# Mutating a minibinder against a bacterial phosphoesterase

The target was a bacterial phosphoesterase.

Target sequence: MKILIIGDSHNNLSNLRHVMGFAKKNKAGAIIHTGDWGNFDNVKSVSDYGIPLYSCLGNADIDPNFKFEEFVKIEIDGVKIGIIHNIKKLKENREKFDIVFCGHTHKQNQEKNVINPGALENGINFAIYDTKTNQVEFMHE

Starting binder: QTYRDRFARVREMDADEKEDTIRRLIRNFARRIAQRGGRRGLSPRDREYARLLVEAAREVFAQ

The two are predicted to dock like this:
């Protein structure tokens, strides 16, 4: 399964829609958003594409309608995935997860099993994770 | 959770992270209001948010 990894969109709905078009074209089976949506209405706009959405709460996600947990644990295709906006606040050993997705710094980065897709706020920056190959591809336009 | 609870999380951030977060909240709020056309006025919920945001900004930028 291919998973689209995005974050730090900060109410840039145009960039969110752009990457959702990419997700549909490339048959992504899930969307992971690492927090800092900036506007709760953007969550519905992404969800309306009909692809399963998983998200954590970012520090700028101040609207109480955001019901996301600060640290999210999911399993997809037998892959144990952690999702946390600020990796410095992870209280569990990251080695308990096959991969951890984060945001906050707005910088595309991989350090061992921790992946930051970069930010959608001011550019088209994201990652694609393939659960079959365990490969991460960073994308920017 | 309430806006007050969420702003409590912001107040507990390190100074640099807090200032950056407050600047982003101001920008995001301004963008949201502009997208609504601005002429409808603020809802009671938007006014509560704005009051708490102004309070937080004063704590950070009132030096």
């Amino acid at each position: 399964m291919k998973i689209l990894i995005i974050g730090d969109s900060h109410n840039n709905l145009s960039n969110l829609r752009h990457v959702m078009g990419f997700a549909k074209k490339n048959k992504a089976g899930a969307i992971i958003h690492t927090g800092d949506w900036g506007n709760f209405d953007n969550v519905k706009s992404v969800s309306d594409y009909g692809i399963p959405l998983y998200s954590c709460l970012g520090n700028a996600d101040i609207d109480p309608n955001f019901k996301f947990e600060e640290f999210v644990k999911i399993e997809i295709d037998g892959v144990k995935i952690g999702i946390i906006h600020n990796i410095k606040k992870l209280k569990e050993n990251r080695e308990k997860f096959d991969i951890v997705f984060c945001g906050h710094t707005h910088k595309q980065n991989q350090e061992k099993n921790v992946i930051n897709p970069g930010a959608l706020e001011n550019g088209i920056n994201f990652a694609i994770y393939d659960t079959k190959t365990n490969q991460v591809e960073f994308m920017h336009e | 959770q309430t806006y007050r609870d969420r702003f409590a999380r912001v107040r507990e951030m390190d100074a640099d992270e807090k200032e950056d977060t407050i600047r982003r909240l101001i920008r995001n709020f301004a963008r949201r209001i502009a997208q609504r056309g601005g002429r409808r006025g603020l809802s009671p919920r938007d006014r509560e948010y704005a009051r708490l945001l102004v309070e937080a900004a004063r704590e950070v930028f009132a030096q």

All structures and outcomes here were computed, and none was tested in the lab.

## Helix 2 and the Asn59 to Ile62 loop

Step 1, Phe29Met in binder helix 2, was predicted to stabilize the complex and became the baseline, the design on which further mutations were made. Neither side chain had a lasting contact with the target, so the contacts did not explain the gain.

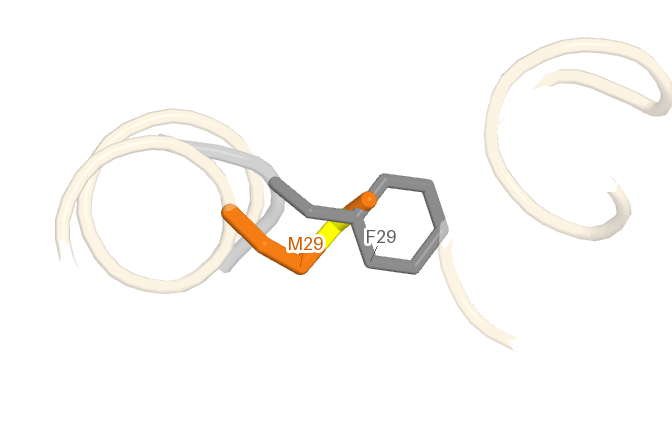
Phe29Met, with the old side chain gray and the new one orange; target residues, blue in the close-ups, are too distant to appear here. The close-ups each come from a single predicted structure, whose polar contacts are dashed; only those that persist from model to model count as bonds in the text.

Step 2, Thr21Gln in helix 2, was predicted to diminish binding sharply and was dropped. Thr21 had hydrogen-bonded to target Asn59, and the mutant could not be placed reliably on the target. Glutamine can also form hydrogen bonds, but it may have been too long for this spot.

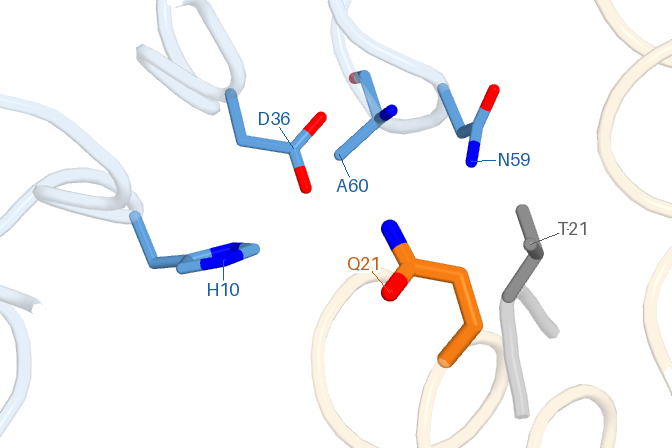
Thr21Gln with target His10, Asp36, Asn59 and Ala60.

Step 3, Tyr49Gln in helix 3, raised predicted affinity and was kept. Both residues rested against target Ile62, so that contact did not need an aromatic ring, though it left the advantage of glutamine unexplained.

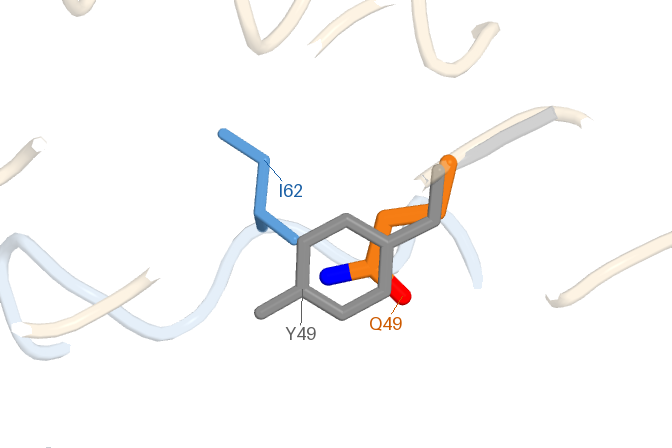
Tyr49Gln beside target Ile62.

## Helix 1 and the loop around Asp63

Step 4, Tyr3Lys + Arg9His + Thr21Gln, gave a large predicted loss and was discarded. In helix 1, Tyr3 had covered target Ile62, Asp63 and Pro64, while Arg9 had formed a salt bridge with target Glu70. No dependable binding mode emerged. Thr21Gln had done similar damage alone, so the helix 1 mutations could not be judged.

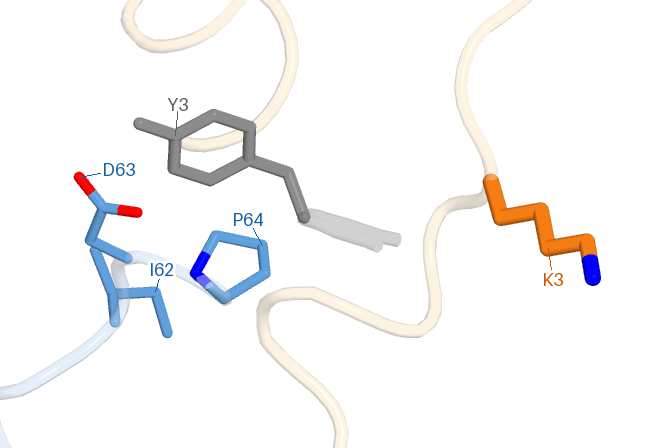
Tyr3Lys, overlaid on the earlier design's pose, with target Ile62, Asp63 and Pro64.

Step 5, Arg6Tyr, was predicted to destabilize the complex severely, and the baseline stood. Arg6 had hydrogen-bonded to the backbone of target Asp61, Asp63 and Phe66 while lying against Ile62 and Pro64. With tyrosine, the binder's placement became uncertain. A guanidinium group can donate to several carbonyls at once, which a single hydroxyl probably could not replace.

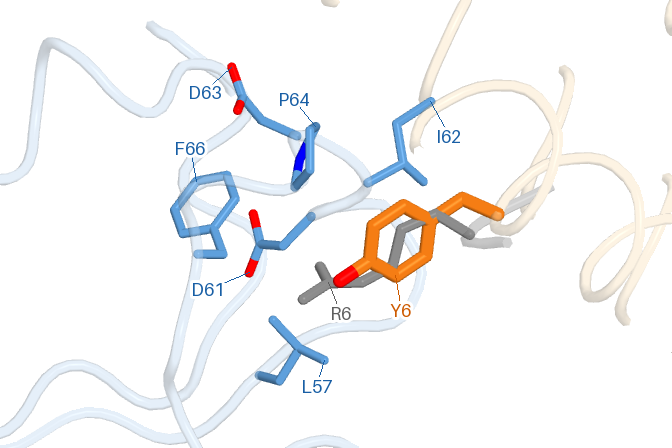
Arg6Tyr with target Leu57, Asp61 through Pro64, and Phe66.

## Helix 2 along Asn39, His10 and Asn59

Step 6, Arg32Phe, was predicted to boost binding and joined the baseline. Arg32 had hydrogen-bonded to the backbone of target Gly38 and leaned on Asn39, and phenylalanine kept only the Asn39 contact. Meanwhile, binder Arg24 traded its salt bridge with target Glu121 for bridges to Asp8 and Asp36 and a hydrogen bond to the His104 backbone. The benefit may have come from the ring's packing or from a broader resettling of the helix.

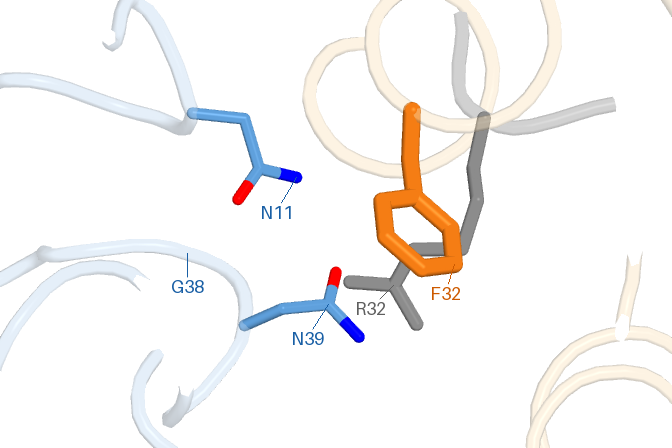
Arg32Phe near target Asn11, Gly38 and Asn39.

Step 7, Asn28Thr, made predicted affinity fall steeply and was rejected. Asn28 had nestled against target His10 and hydrogen-bonded to it, while its backbone bonded to target Asn11. The mutant had no trustworthy docked arrangement. Threonine, shorter and branched near the backbone, plausibly could not reproduce the amide's reach.

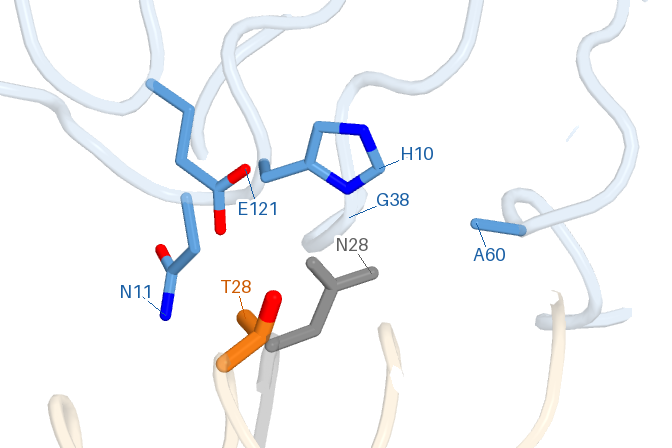
Asn28Thr among target His10, Asn11, Gly38, Ala60 and Glu121.

Step 8, Thr21Arg, brought a large predicted loss and was set aside. Replacing the hydrogen-bond partner of target Asn59 again left the binding mode unresolved, suggesting little room for a long side chain.

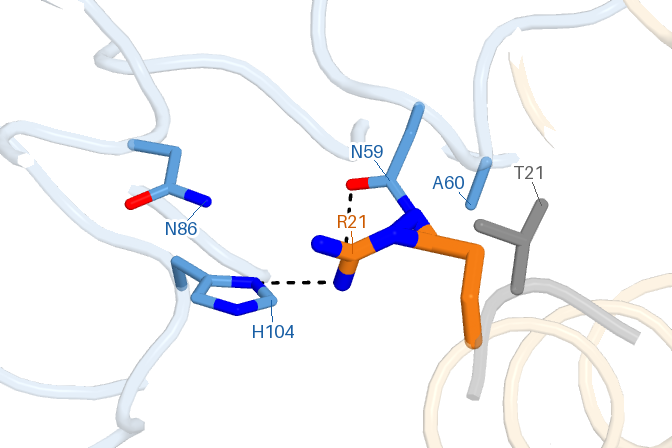
Thr21Arg with target Asn59, Ala60, Asn86 and His104.

Step 9, Asp20His, left predicted binding essentially unchanged and was not adopted. Both residues only grazed target Asn59 and His104. Binder Arg24 returned to target Glu121, giving up the bonds acquired in step 6, which suggested that those bonds were not decisive by themselves.

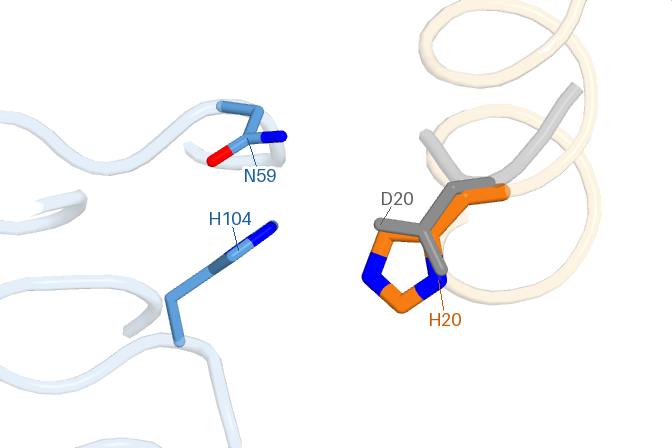
Asp20His beside target Asn59 and His104.

Step 10, Thr21Tyr, was predicted to destabilize the complex greatly, so threonine stayed. Once more, no convincing complex formed without its hydrogen bond to target Asn59. Amide, charged and aromatic replacements had all fared alike, pointing to their greater size as the likely problem.

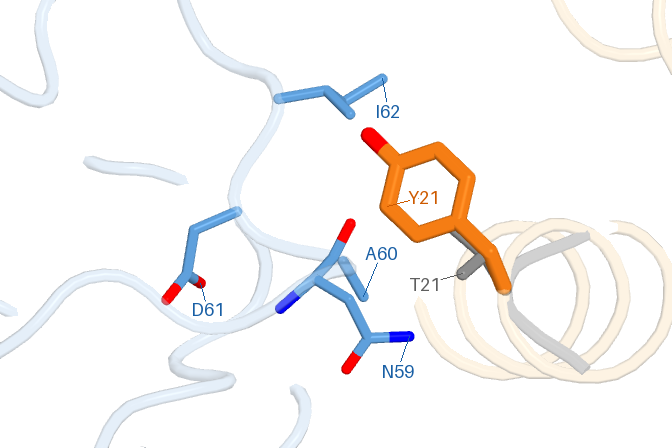
Thr21Tyr, overlaid on the earlier design's pose, with target Asn59 through Ile62.

## Helix 2 around Glu121, His104 and Lys89

Step 11, Arg31Asn, was predicted to diminish binding and was not kept. Arg31 had hydrogen-bonded to target Asn122 and the backbones of His10 and Glu121, and had lain along Asn11 and Asn12. Asparagine held none of these contacts, presumably for lack of length. Binder Arg24 also lost its aspartate salt bridges.

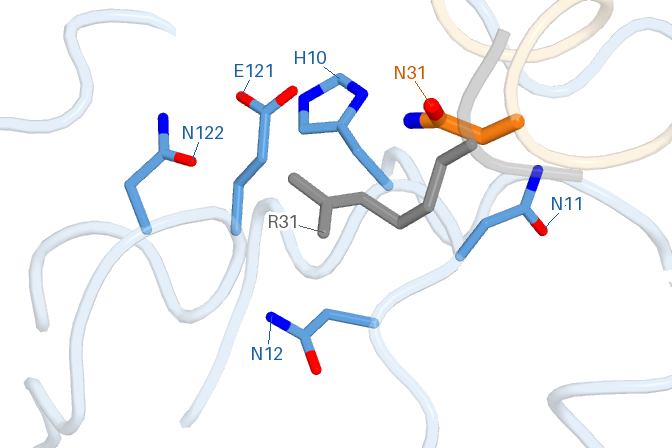
Arg31Asn with target His10, Asn11, Asn12, Glu121 and Asn122.

Step 12, Arg24His + Gln35Asn + Arg47Ala, lowered predicted affinity sharply and was discarded. Arg24 had engaged target Asp8, Asp36, His10, His104 and His106, whereas histidine touched only His10. Shortening Gln35 removed a hydrogen bond to the target's Asn11 backbone, and position 47 in helix 3 had no persistent contact either way. Binder Phe32 and Arg36 also parted from target Asn39 and Asp41, respectively. No single mutation could be assigned the whole loss.

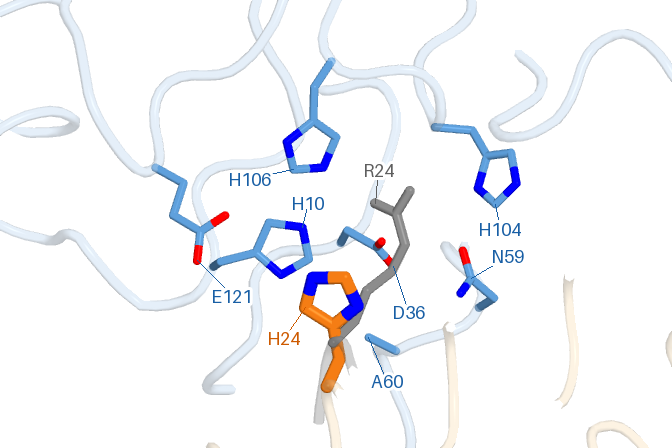
Arg24His with target residues including His10, Asp36, His104 and His106.

Step 13, Glu17Gln, produced a large predicted loss, leaving the baseline in place. Glu17 had formed a salt bridge with target Lys89, while glutamine settled against target His104 instead. Since the two side chains are nearly the same size, the missing negative charge was the likeliest cause.

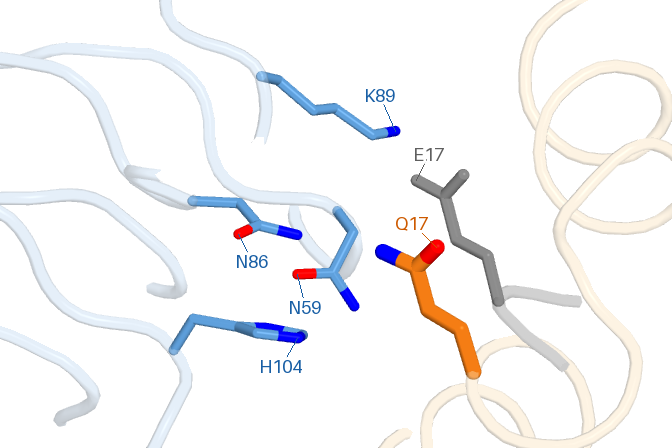
Glu17Gln near target Asn59, Asn86, Lys89 and His104.

Step 14, Arg24Gln, was predicted to be about neutral, and arginine was retained. Glutamine gave up the salt bridges to target Asp8 and Asp36 but hydrogen-bonded to His10 and Glu121, while binder Gln49 lost touch with target Ile62. The new bonds apparently compensated, so positive charge did not seem essential here.

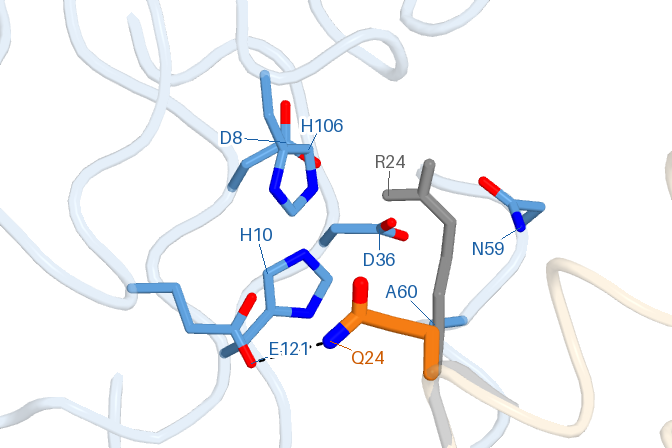
Arg24Gln with target residues including Asp8, His10, Asp36 and Glu121.

## Helix 3 and the margins of the interface

Step 15, Gln49Tyr, was predicted to destabilize the complex and was dropped. Either residue again contacted target Ile62. This reversal of step 3 showed that the modelled preference for glutamine persisted with Phe32 present, still with no explanation in the contacts.

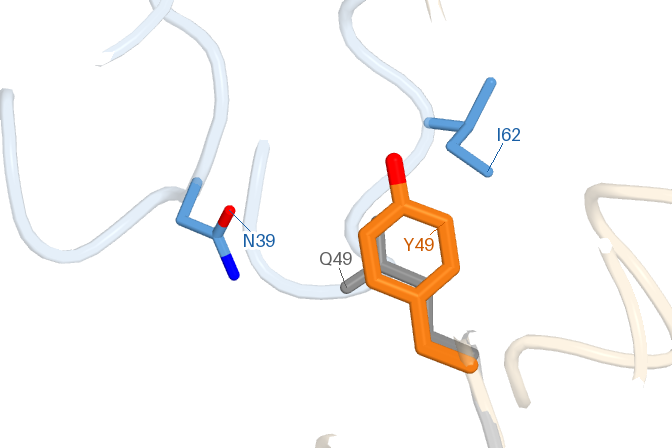
Gln49Tyr with target Asn39 and Ile62.

Step 16, Glu12Ala + Arg39Val + Leu53Thr, gave a large predicted gain, and all three entered the baseline. These positions, in helix 1, a loop and helix 3, had no stable target contact before or after. Elsewhere, binder Thr21 added packing against target Asn59, binder Arg24 met target Ala60, and binder Asp46 hydrogen-bonded to target Asn39. The mutations may have adjusted how the helices sat, but their individual contributions were not separated.

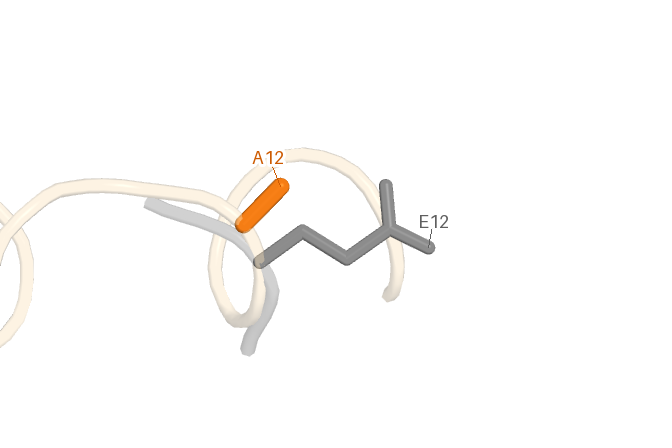
Glu12Ala, with no target residue near enough to draw.

Step 17, Phe61Leu in helix 3, lowered predicted affinity and was rejected. Neither residue engaged the target, yet the newly gained packing against target Asn59 and Ala60 disappeared. The larger ring may have supported helix 2 from within the binder.

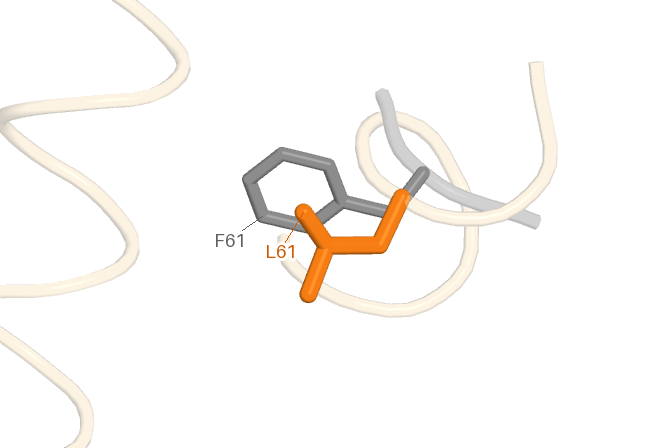
Phe61Leu, with no target residue within drawing range.

## The site around Asp8 and Asp36

Step 18, Arg24His alone, was predicted to diminish binding and was not carried forward. Histidine touched target His10 and His106 but lacked arginine's salt bridges and hydrogen bonds. Binder Arg31 also swapped its hydrogen bonds to target Glu121 and Asn122 for a salt bridge with Glu121. Given that glutamine had been tolerated, the trouble was probably a rigid ring that found no substitute hydrogen bonds.

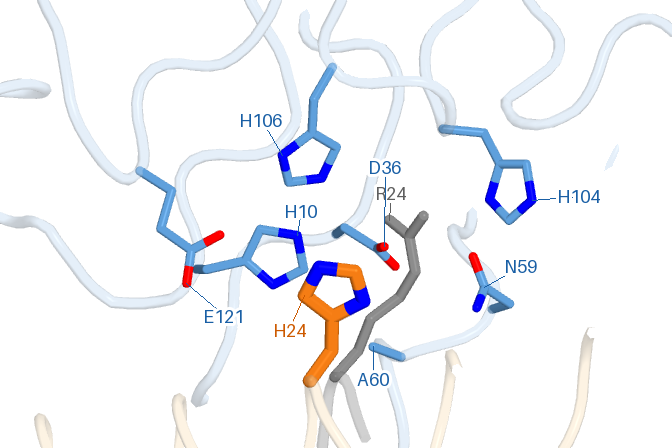
Arg24His amid target His10, Asp36, Ala60, His104, His106 and Glu121.

## What the target wants from a binder

The best design came from step 16 and carried Glu12Ala + Phe29Met + Arg32Phe + Arg39Val + Tyr49Gln + Leu53Thr. It was a large predicted gain over the start, with a confidently modelled interface.

Final binder: QTYRDRFARVRAMDADEKEDTIRRLIRNMARFIAQRGGVRGLSPRDREQARLTVEAAREVFAQ

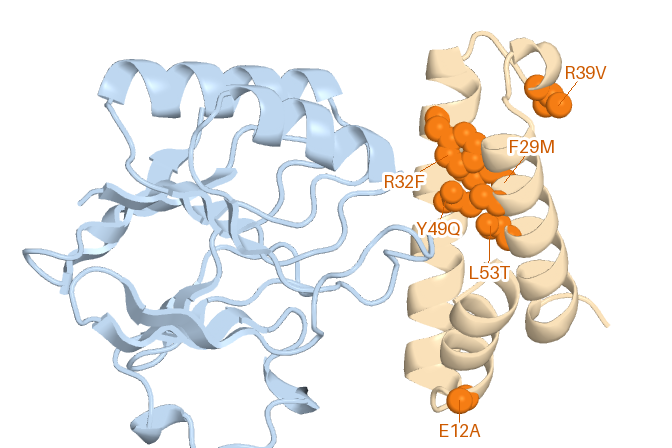
The final complex, with the target pale blue, the binder pale orange and side chains changed from the start as orange spheres.

The predictions favored a largely polar helix 2. That meant a negative Glu17 for target Lys89, a small Thr21 for Asn59, the Asn28 amide for His10, and a long Arg31 reaching Asn122 and nearby backbone. Binder position 24 suited a flexible hydrogen-bonding residue, arginine or glutamine, and position 32 did better with phenylalanine against target Asn39.

In helix 1, the models favored Arg6 as a donor to the target's loop backbone. Binder Tyr3, Phe7, Leu25 and Gln49 gathered around target Ile62, although only position 49 was tested alone, with glutamine preferred to tyrosine.

The predictions argued against enlarging Thr21, neutralizing Glu17, shortening Asn28 or Arg31, and placing tyrosine at 6 or histidine at 24. Positions away from the target mattered too, with the models favoring Met29, Phe61 and, as a group, Ala12, Val39 and Thr53.